The target was a response regulator transcription factor from Microbacterium, represented by a sequence that may be just one domain of the protein.

Target sequence: MPRRHSANPGALRVRPTLSPLPELTSREQEVLEALGEGKSTSEIAAALHLSVGTVKGYLSSIMAKWNARDRVQVIVLAVRSGALVLT

The site was a largely helical surface between target Ser51 and Arg71, where small residues such as Gly57, Ser60, Ser61 and Ala64 lay among charged ones. The binder was a nanobody (VHH), numbered sequentially along its chain as the target was.

Starting design: DVQLQESGGGLVQAGGSLRLSCAASGSISSFGAMGWWRQAPGKEREFVARIIRGEPIELADSVKGRFTISIDSAENTLALQMNRLKPEDTAVYYCFAADDPQYWGQGTQVTVSS

Structure prediction before any mutation:
Amino acid sequence: MPRRHSANPGALRVRPTLSPLPELTSREQEVLEALGEGKSTSEIAAALHLSVGTVKGYLSSIMAKWNARDRVQVIVLAVRSGALVLT
Amino acid sequence: DVQLQESGGGLVQAGGSLRLSCAASGSISSFGAMGWWRQAPGKEREFVARIIRGEPIELADSVKGRFTISIDSAENTLALQMNRLKPEDTAVYYCFAADDPQYWGQGTQVTVSS
């Protein structure tokens, strides 16, 4: 059975910040969505028919655009901004 | 813990050249990707150039044909050669080294006067 991120019954929703995040390209958005599904870089690469290096490049670009230090912070910012909804 | 330090920024007239260097405290060969982003006042960060291990060099369209990126393994540095500089190239240039986490330098100012 797939484990899903529920909307966290009883958990508080993250509110967007006052400083909107820069927009992502279509490919960056696809990588973000796959990351939000809990996929590894290898799994994202397979799902999107990209090399692992290319997936890491898109992730690096998201980090640069959002001033995020790592993938965990990318997910936190995405949830806070509404770019990802965890259900 | 990786530290990155940029150098080579400064003031240059339009049409001129600058070479930026980024020194790393650890072995530069250990990173999957390295490169440069830039930020002008009041603008969002803009991708400039990137080397990904095992992949072709990437350059932003705005700098193709004018900028070149390279790694000097002997000096343990990343370089950005910037030619035919334009006033719109004026920005703080940041070196990055990517994996997870992503590391950044403090930035070096490049100012291109018309």

All structures and binding outcomes described here were computed, not measured. At the start, the binder's CDR2 loop lay near target Gly53 and Gly57, its CDR3 loop reached from Ser60 to Arg71, and its framework residues Trp37 and Trp104 covered Ala64. Each step altered the best design so far, called the reference, and was compared with it.

In the first step, I52D, D99E and P101L in the binder were expected to lower affinity sharply. Binder Ile52 in CDR2 had rested on target Gly53, while in CDR3 Asp99 had grazed Lys56 and Met63, and Pro101 had leaned on Arg69. The variant had no reliable placement on the target. A carboxylate may be a poor cover for glycine, but the three changes could not be separated.

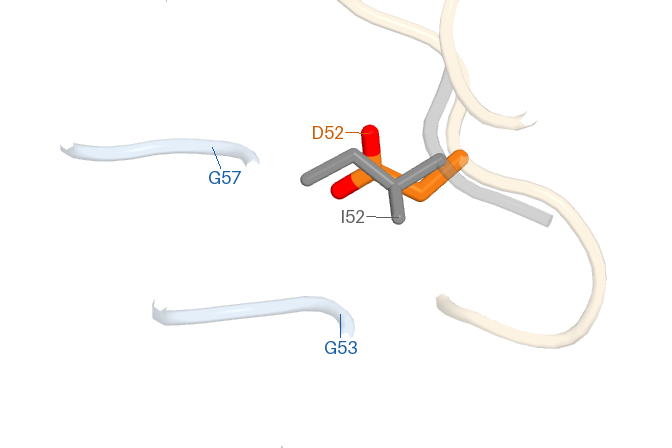
I52D overlaid on the reference pose near target Gly53 and Gly57, with the old side chain gray, the new one orange and target residues blue. Each close-up shows one of several predicted models, with close polar atoms joined by dashes; a bond that most other predictions lack is treated as absent in the text.

The computed binding call for R50Q, D100N and P101D was a large loss. Binder Arg50 in CDR2 had lain against target Gly57 and hydrogen-bonded to Ser61, and Asp100 in CDR3 had formed a salt bridge with Arg71. Neutral amides replaced both charged groups, an acid replaced the proline beside target Arg69, and no dependable pose emerged.

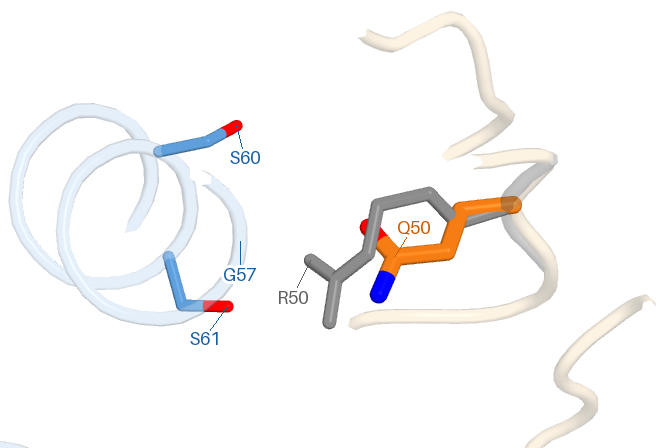
R50Q overlaid on the reference pose near target Gly57, Ser60 and Ser61.

For R50N, F96Y and P101A, the model expected binding to fall. Asparagine might have been too short to reach target Ser61 as arginine had. Tyrosine added a hydroxyl to a CDR3 ring that only brushed Ser60, and alanine removed the proline ring from beside Arg69. With the pose uncertain, no single cause stood out.

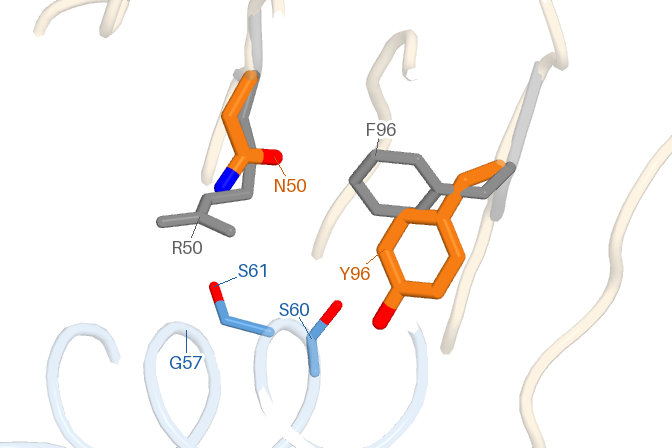
R50N and F96Y overlaid on the reference pose near target Gly57, Ser60 and Ser61.

Together, E55Y, A98S and Q102E were predicted to weaken binding greatly, and the complex was left unresolved. Binder Glu55 in CDR2 had hydrogen-bonded to target Ser51, while Ala98 in CDR3 scarcely met Ser60. Gln102, also in CDR3, had done much more: it hydrogen-bonded to the side chain and backbone of Ser60, packed against Ser60 and Met63, and paired backbone to backbone with Arg69.

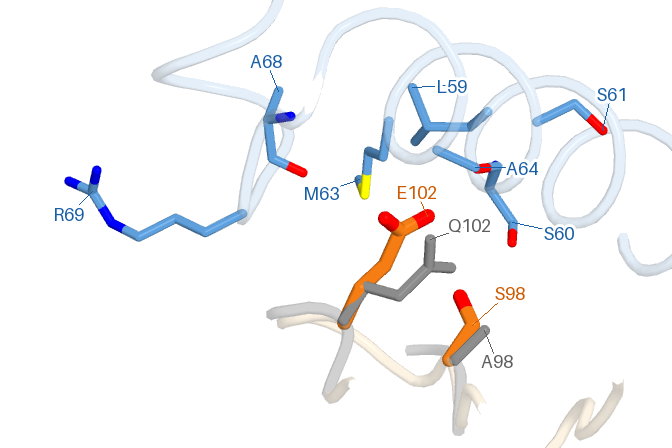
Q102E and A98S overlaid on the reference pose near target Ser60, Met63 and Arg69.

The prediction for R50D, P101Q and Q102E was a heavy loss. The binder's charge over target Gly57 and Ser61 was reversed, its proline beside Arg69 was removed, and its amide at Ser60 became an acid. Both loops were thus altered at their contact points, which might explain why no convincing pose was found.

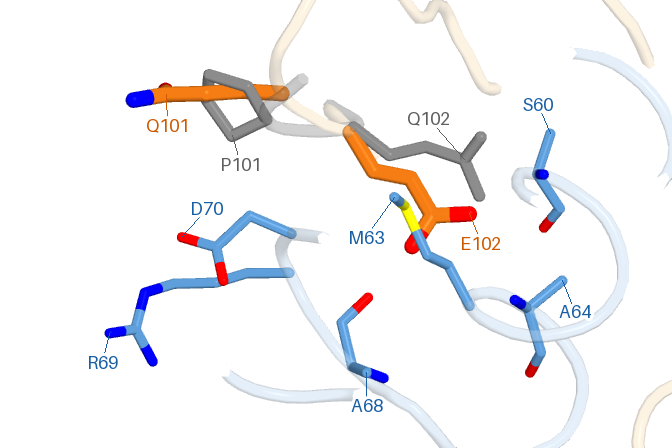
Q102E and P101Q overlaid on the reference pose near target Ser60, Arg69 and Asp70.

For Q102F alone, the model expected binding to drop steeply, and it could not place the binder with confidence. Phenylalanine could in principle pack against target Met63, but its side chain has no way to hydrogen-bond with Ser60. The starting pose appeared to need more than nonpolar bulk here.

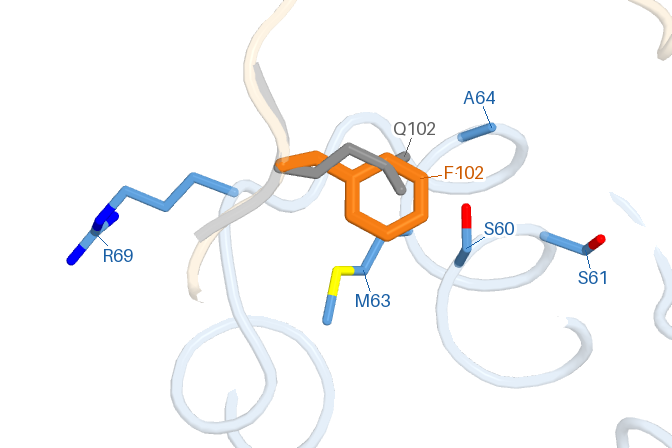
Q102F overlaid on the reference pose near target Ser60, Met63 and Ala64.

R50M, D99P and P101S in the binder were expected to lower affinity substantially. Methionine kept a long side chain for target Gly57 but lacked arginine's hydrogen-bond donors for Ser61. Moving the proline from position 101 to 99 might also have reshaped CDR3, although the unsettled pose could not confirm either explanation.

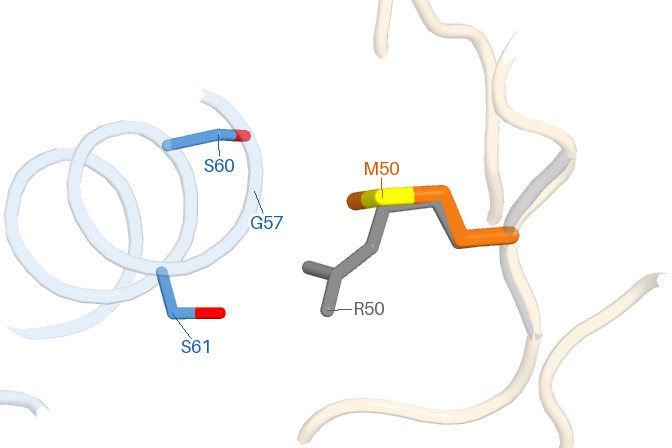
R50M overlaid on the reference pose near target Gly57, Ser60 and Ser61.

The computed call for R53E was a loss. Binder Arg53 in CDR2 had made no lasting contact with the target, yet reversing its charge left the binder without a trustworthy pose. The contacts did not explain this result.

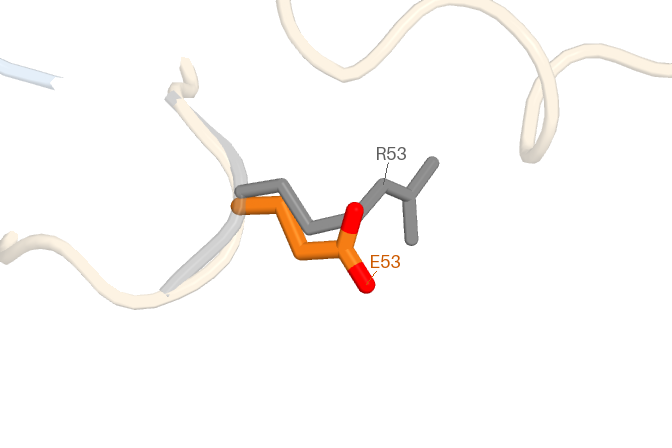
R53E overlaid on the reference pose, with no target residue close enough to be drawn.

For D100T, the model expected binding to fall a long way. Binder Asp100 had sat uncomfortably near the like charge of target Asp70, but it had also engaged Arg71 through a salt bridge and a hydrogen bond to the backbone. Neutral, branched threonine gave no assured pose, suggesting that aspartate's fit to Arg71 outweighed the repulsion.

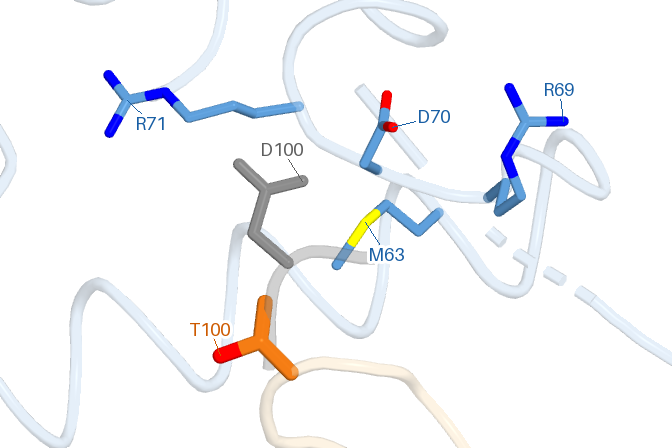
D100T near target Arg69, Asp70 and Arg71.

R50F, D99E and D100K were predicted to reduce affinity severely. Phenylalanine could not keep the binder's hydrogen bond to target Ser61, and glutamate lengthened the acid near Lys56. Lysine might have complemented target Asp70, but would also have faced Arg71. No firm pose resulted from the combination.

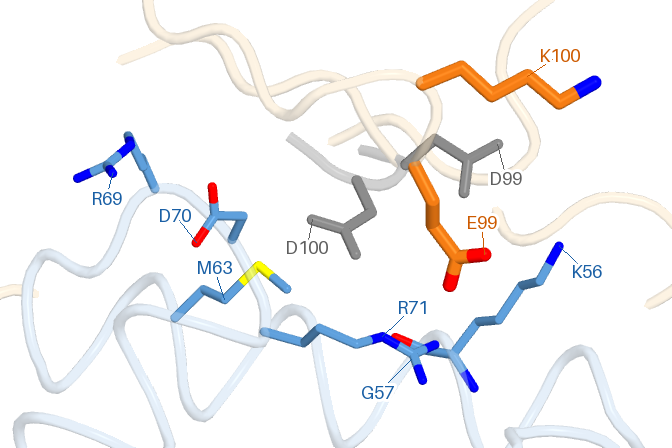
D100K and D99E overlaid on the reference pose near target Lys56, Asp70 and Arg71.

The modelled binding call for F96V, A98I and D100E was a large loss, with the placement in doubt. Two binder positions that had only skimmed target Ser60 received branched side chains, while the acid facing Arg71 grew by one carbon. Keeping that negative charge was not enough in this combination.

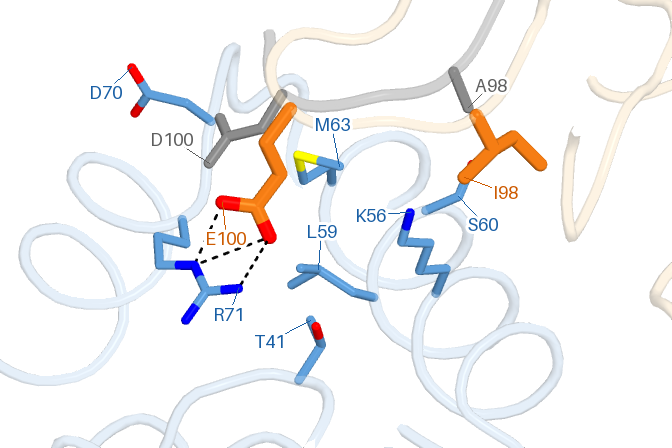
D100E and A98I near target Lys56, Ser60, Asp70 and Arg71.

For Q102E by itself, the model expected binding to decline sharply and found no secure pose. Glutamate matches glutamine in size but cannot donate a side-chain hydrogen bond, which the backbone oxygen of target Ser60 would require. Taken with Q102F, this pointed to a need for the amide, and it could have accounted for both earlier combinations containing Q102E.

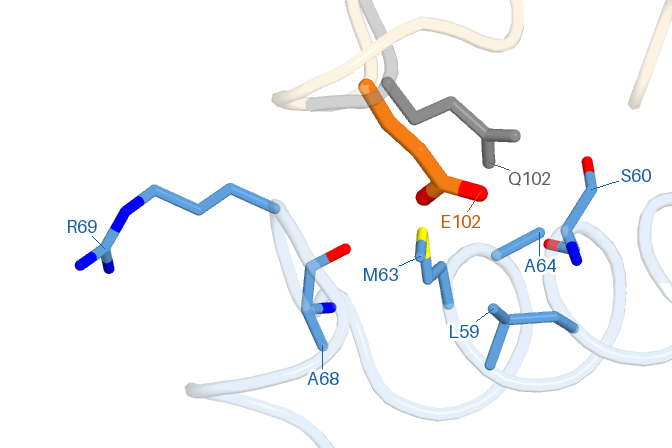
Q102E overlaid on the reference pose near target Ser60, Met63 and Arg69.

D99E, P101I and Q102K in the binder were expected to cost much of the affinity. Lysine can donate hydrogen bonds, but lacks the amide's shape and would bring a positive charge near target Arg69. A longer acid near Lys56 and the loss of the proline came with it, so the indefinite pose could not be blamed on lysine alone.

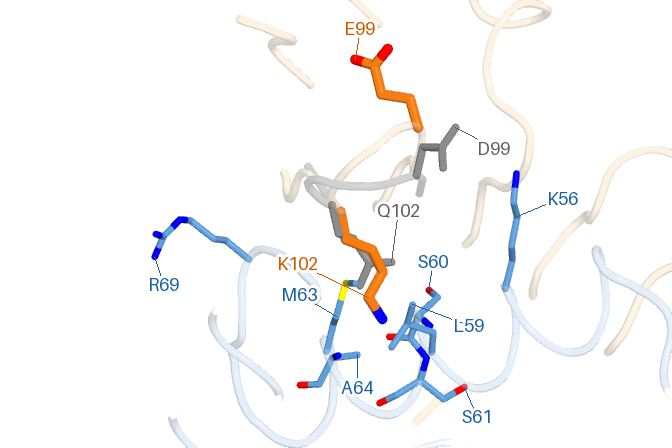
Q102K and D99E overlaid on the reference pose near target Lys56, Ser60 and Arg69.

The computed call for I52D, D99N and D100G was a major loss, without a credible pose. The binder gave up its nonpolar cover for target Gly53 and its CDR3 charges near Lys56 and Arg71. Glycine might also have loosened the loop. Nothing had yet displaced the starting design as the reference.

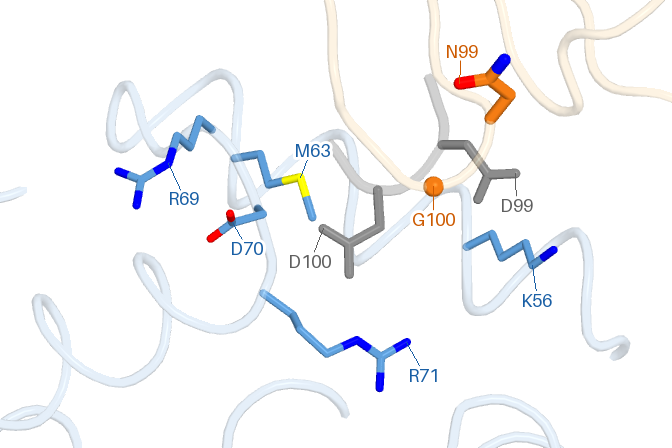
D100G and D99N overlaid on the reference pose near target Lys56, Asp70 and Arg71.

For A33I, the model expected binding to rise strongly. Binder Ala33 in CDR1 had made no consistent contact, whereas isoleucine reached target Lys56 and packed against it. Lysine has a long hydrocarbon stem, and the larger nonpolar side chain probably filled unused space beside it. Binder Arg45 lost its hydrogen bond to the backbone of target Ala64, but the change was kept and this design became the reference.

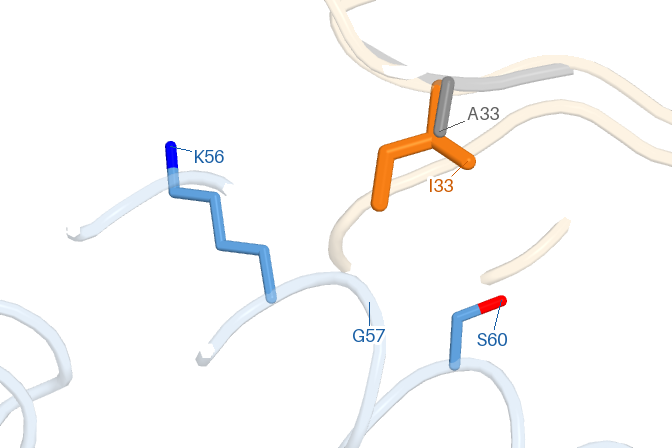
A33I near target Lys56, Gly57 and Ser60.

R50F on the new reference was expected to lower affinity markedly. Here binder Arg50 had packed against target Gly57 and hydrogen-bonded both to its backbone and to Ser61. Phenylalanine could supply neither bond, and the pose became unreliable. This single change supported the inference that arginine's reach and polar tip mattered, consistent with every earlier replacement at this position.

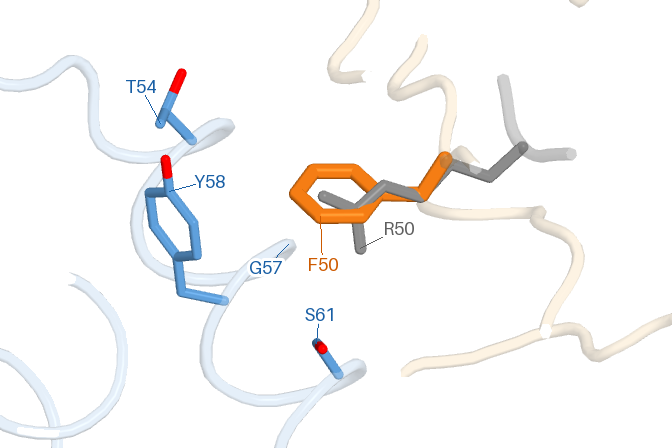
R50F near target Thr54, Gly57, Tyr58 and Ser61.

The predicted call for I33L, I52V and F96T was a steep loss. Leucine altered the branching of the binder residue against target Lys56, valine shortened the one over Gly53, and threonine removed the ring near Ser60. The two conservative swaps might have spoiled a close fit, but there was no clear pose to separate their effects from threonine's.

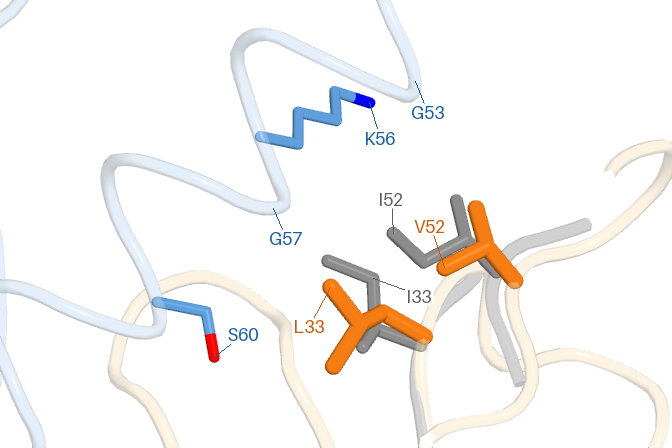
I33L and I52V overlaid on the reference pose near target Gly53, Lys56 and Gly57.

For I33L, F96G and D100E, the model expected binding to fall far below the reference. Leucine again replaced the isoleucine at target Lys56, glycine removed the side chain near Ser60, and glutamate extended the acid facing Arg71. The binder's position was again uncertain, and none of these changes had been tested alone.

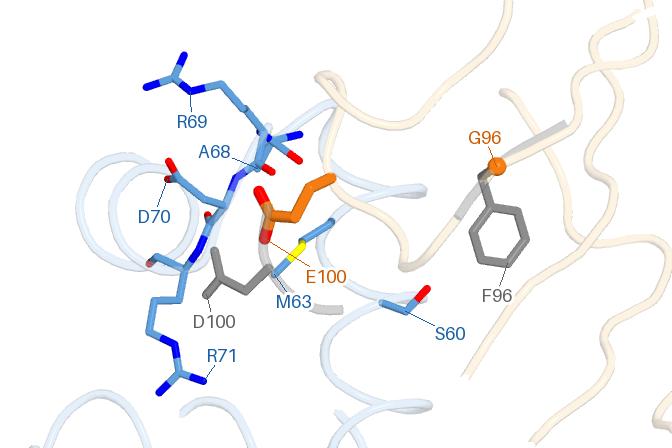
D100E and F96G overlaid on the reference pose near target Ser60, Asp70 and Arg71.

G32N, I57P and P101E in the binder were expected to raise affinity, and the pose shifted. Asn32 in CDR1 packed against target Gly53 and Lys56, where glycine had made no regular contact. Binder position 57 in CDR2 stayed clear of the target before and after, and Glu101 gave up the proline's contact with Arg69.

Binder Ile33 moved from target Lys56 onto Gly57 and Ser61. Binder Trp37 left Ser61 and gained a hydrogen bond to the backbone of Ala64, while binder Glu44 lost its contact with target Pro22. The added side chain at position 32 offered a plausible explanation, but no variant isolated it. All three changes were carried forward.

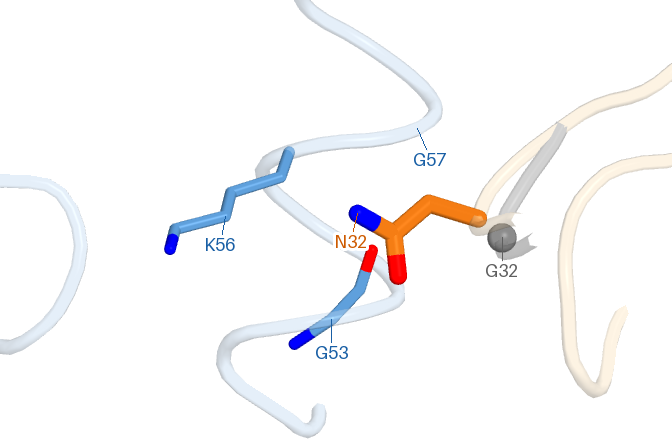
G32N near target Gly53, Lys56 and Gly57, with the previous binder overlaid on the new pose.

That design was the best overall. It carried G32N, A33I, I57P and P101E, had a confidently modelled interface, and was predicted to bind far better than the start.

Final design: DVQLQESGGGLVQAGGSLRLSCAASGSISSFNIMGWWRQAPGKEREFVARIIRGEPPELADSVKGRFTISIDSAENTLALQMNRLKPEDTAVYYCFAADDEQYWGQGTQVTVSS

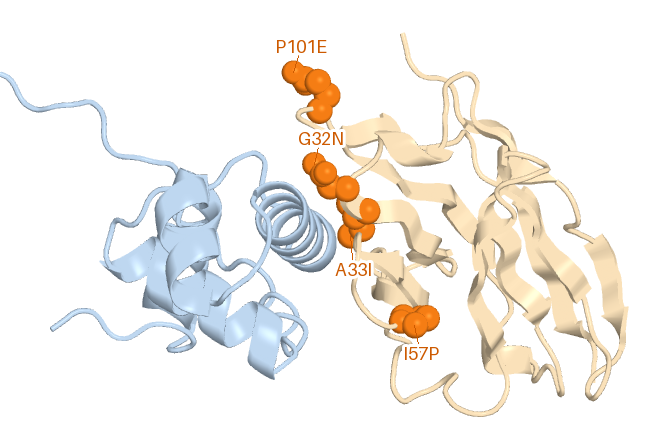
The final complex, with the target pale blue, the binder pale orange and side chains that differ from the start shown as orange spheres.

The predictions favored close packing along the target surface from Gly53 to Lys65. The clearest gain came from branched, nonpolar isoleucine at binder position 33, joined in the final design by the small amide of Asn32. Binder Ile52 covered target Thr54, Gly57 and Tyr58, and the aromatic Trp37, Phe47, Phe96 and Trp104 gathered around target Ala64 and Lys65, although these residues were not tested individually.

Polar contacts surrounded that packing. Long, positive Arg50 on the binder hydrogen-bonded to target Ser61 and formed a salt bridge with Glu28. The binder's acidic Glu55 hydrogen-bonded to target Tyr58, while its Glu58 and Asp100 paired with target Lys65 and Lys56, respectively. Asp100 had changed partners and Gln102 no longer made a steady contact, so the evidence for keeping a short acid and an amide at those positions came from the earlier pose.

The predictions argued against an aromatic residue at binder position 50, an acid at 53, threonine at 100, and either phenylalanine or glutamate at 102. Leucine at 33 and aspartate at 52 were suspect only as parts of combinations, and Pro101 was replaceable in at least one setting. Overall, they favored adding contact through CDR1 while preserving the binder's existing charged and hydrogen-bonding anchors.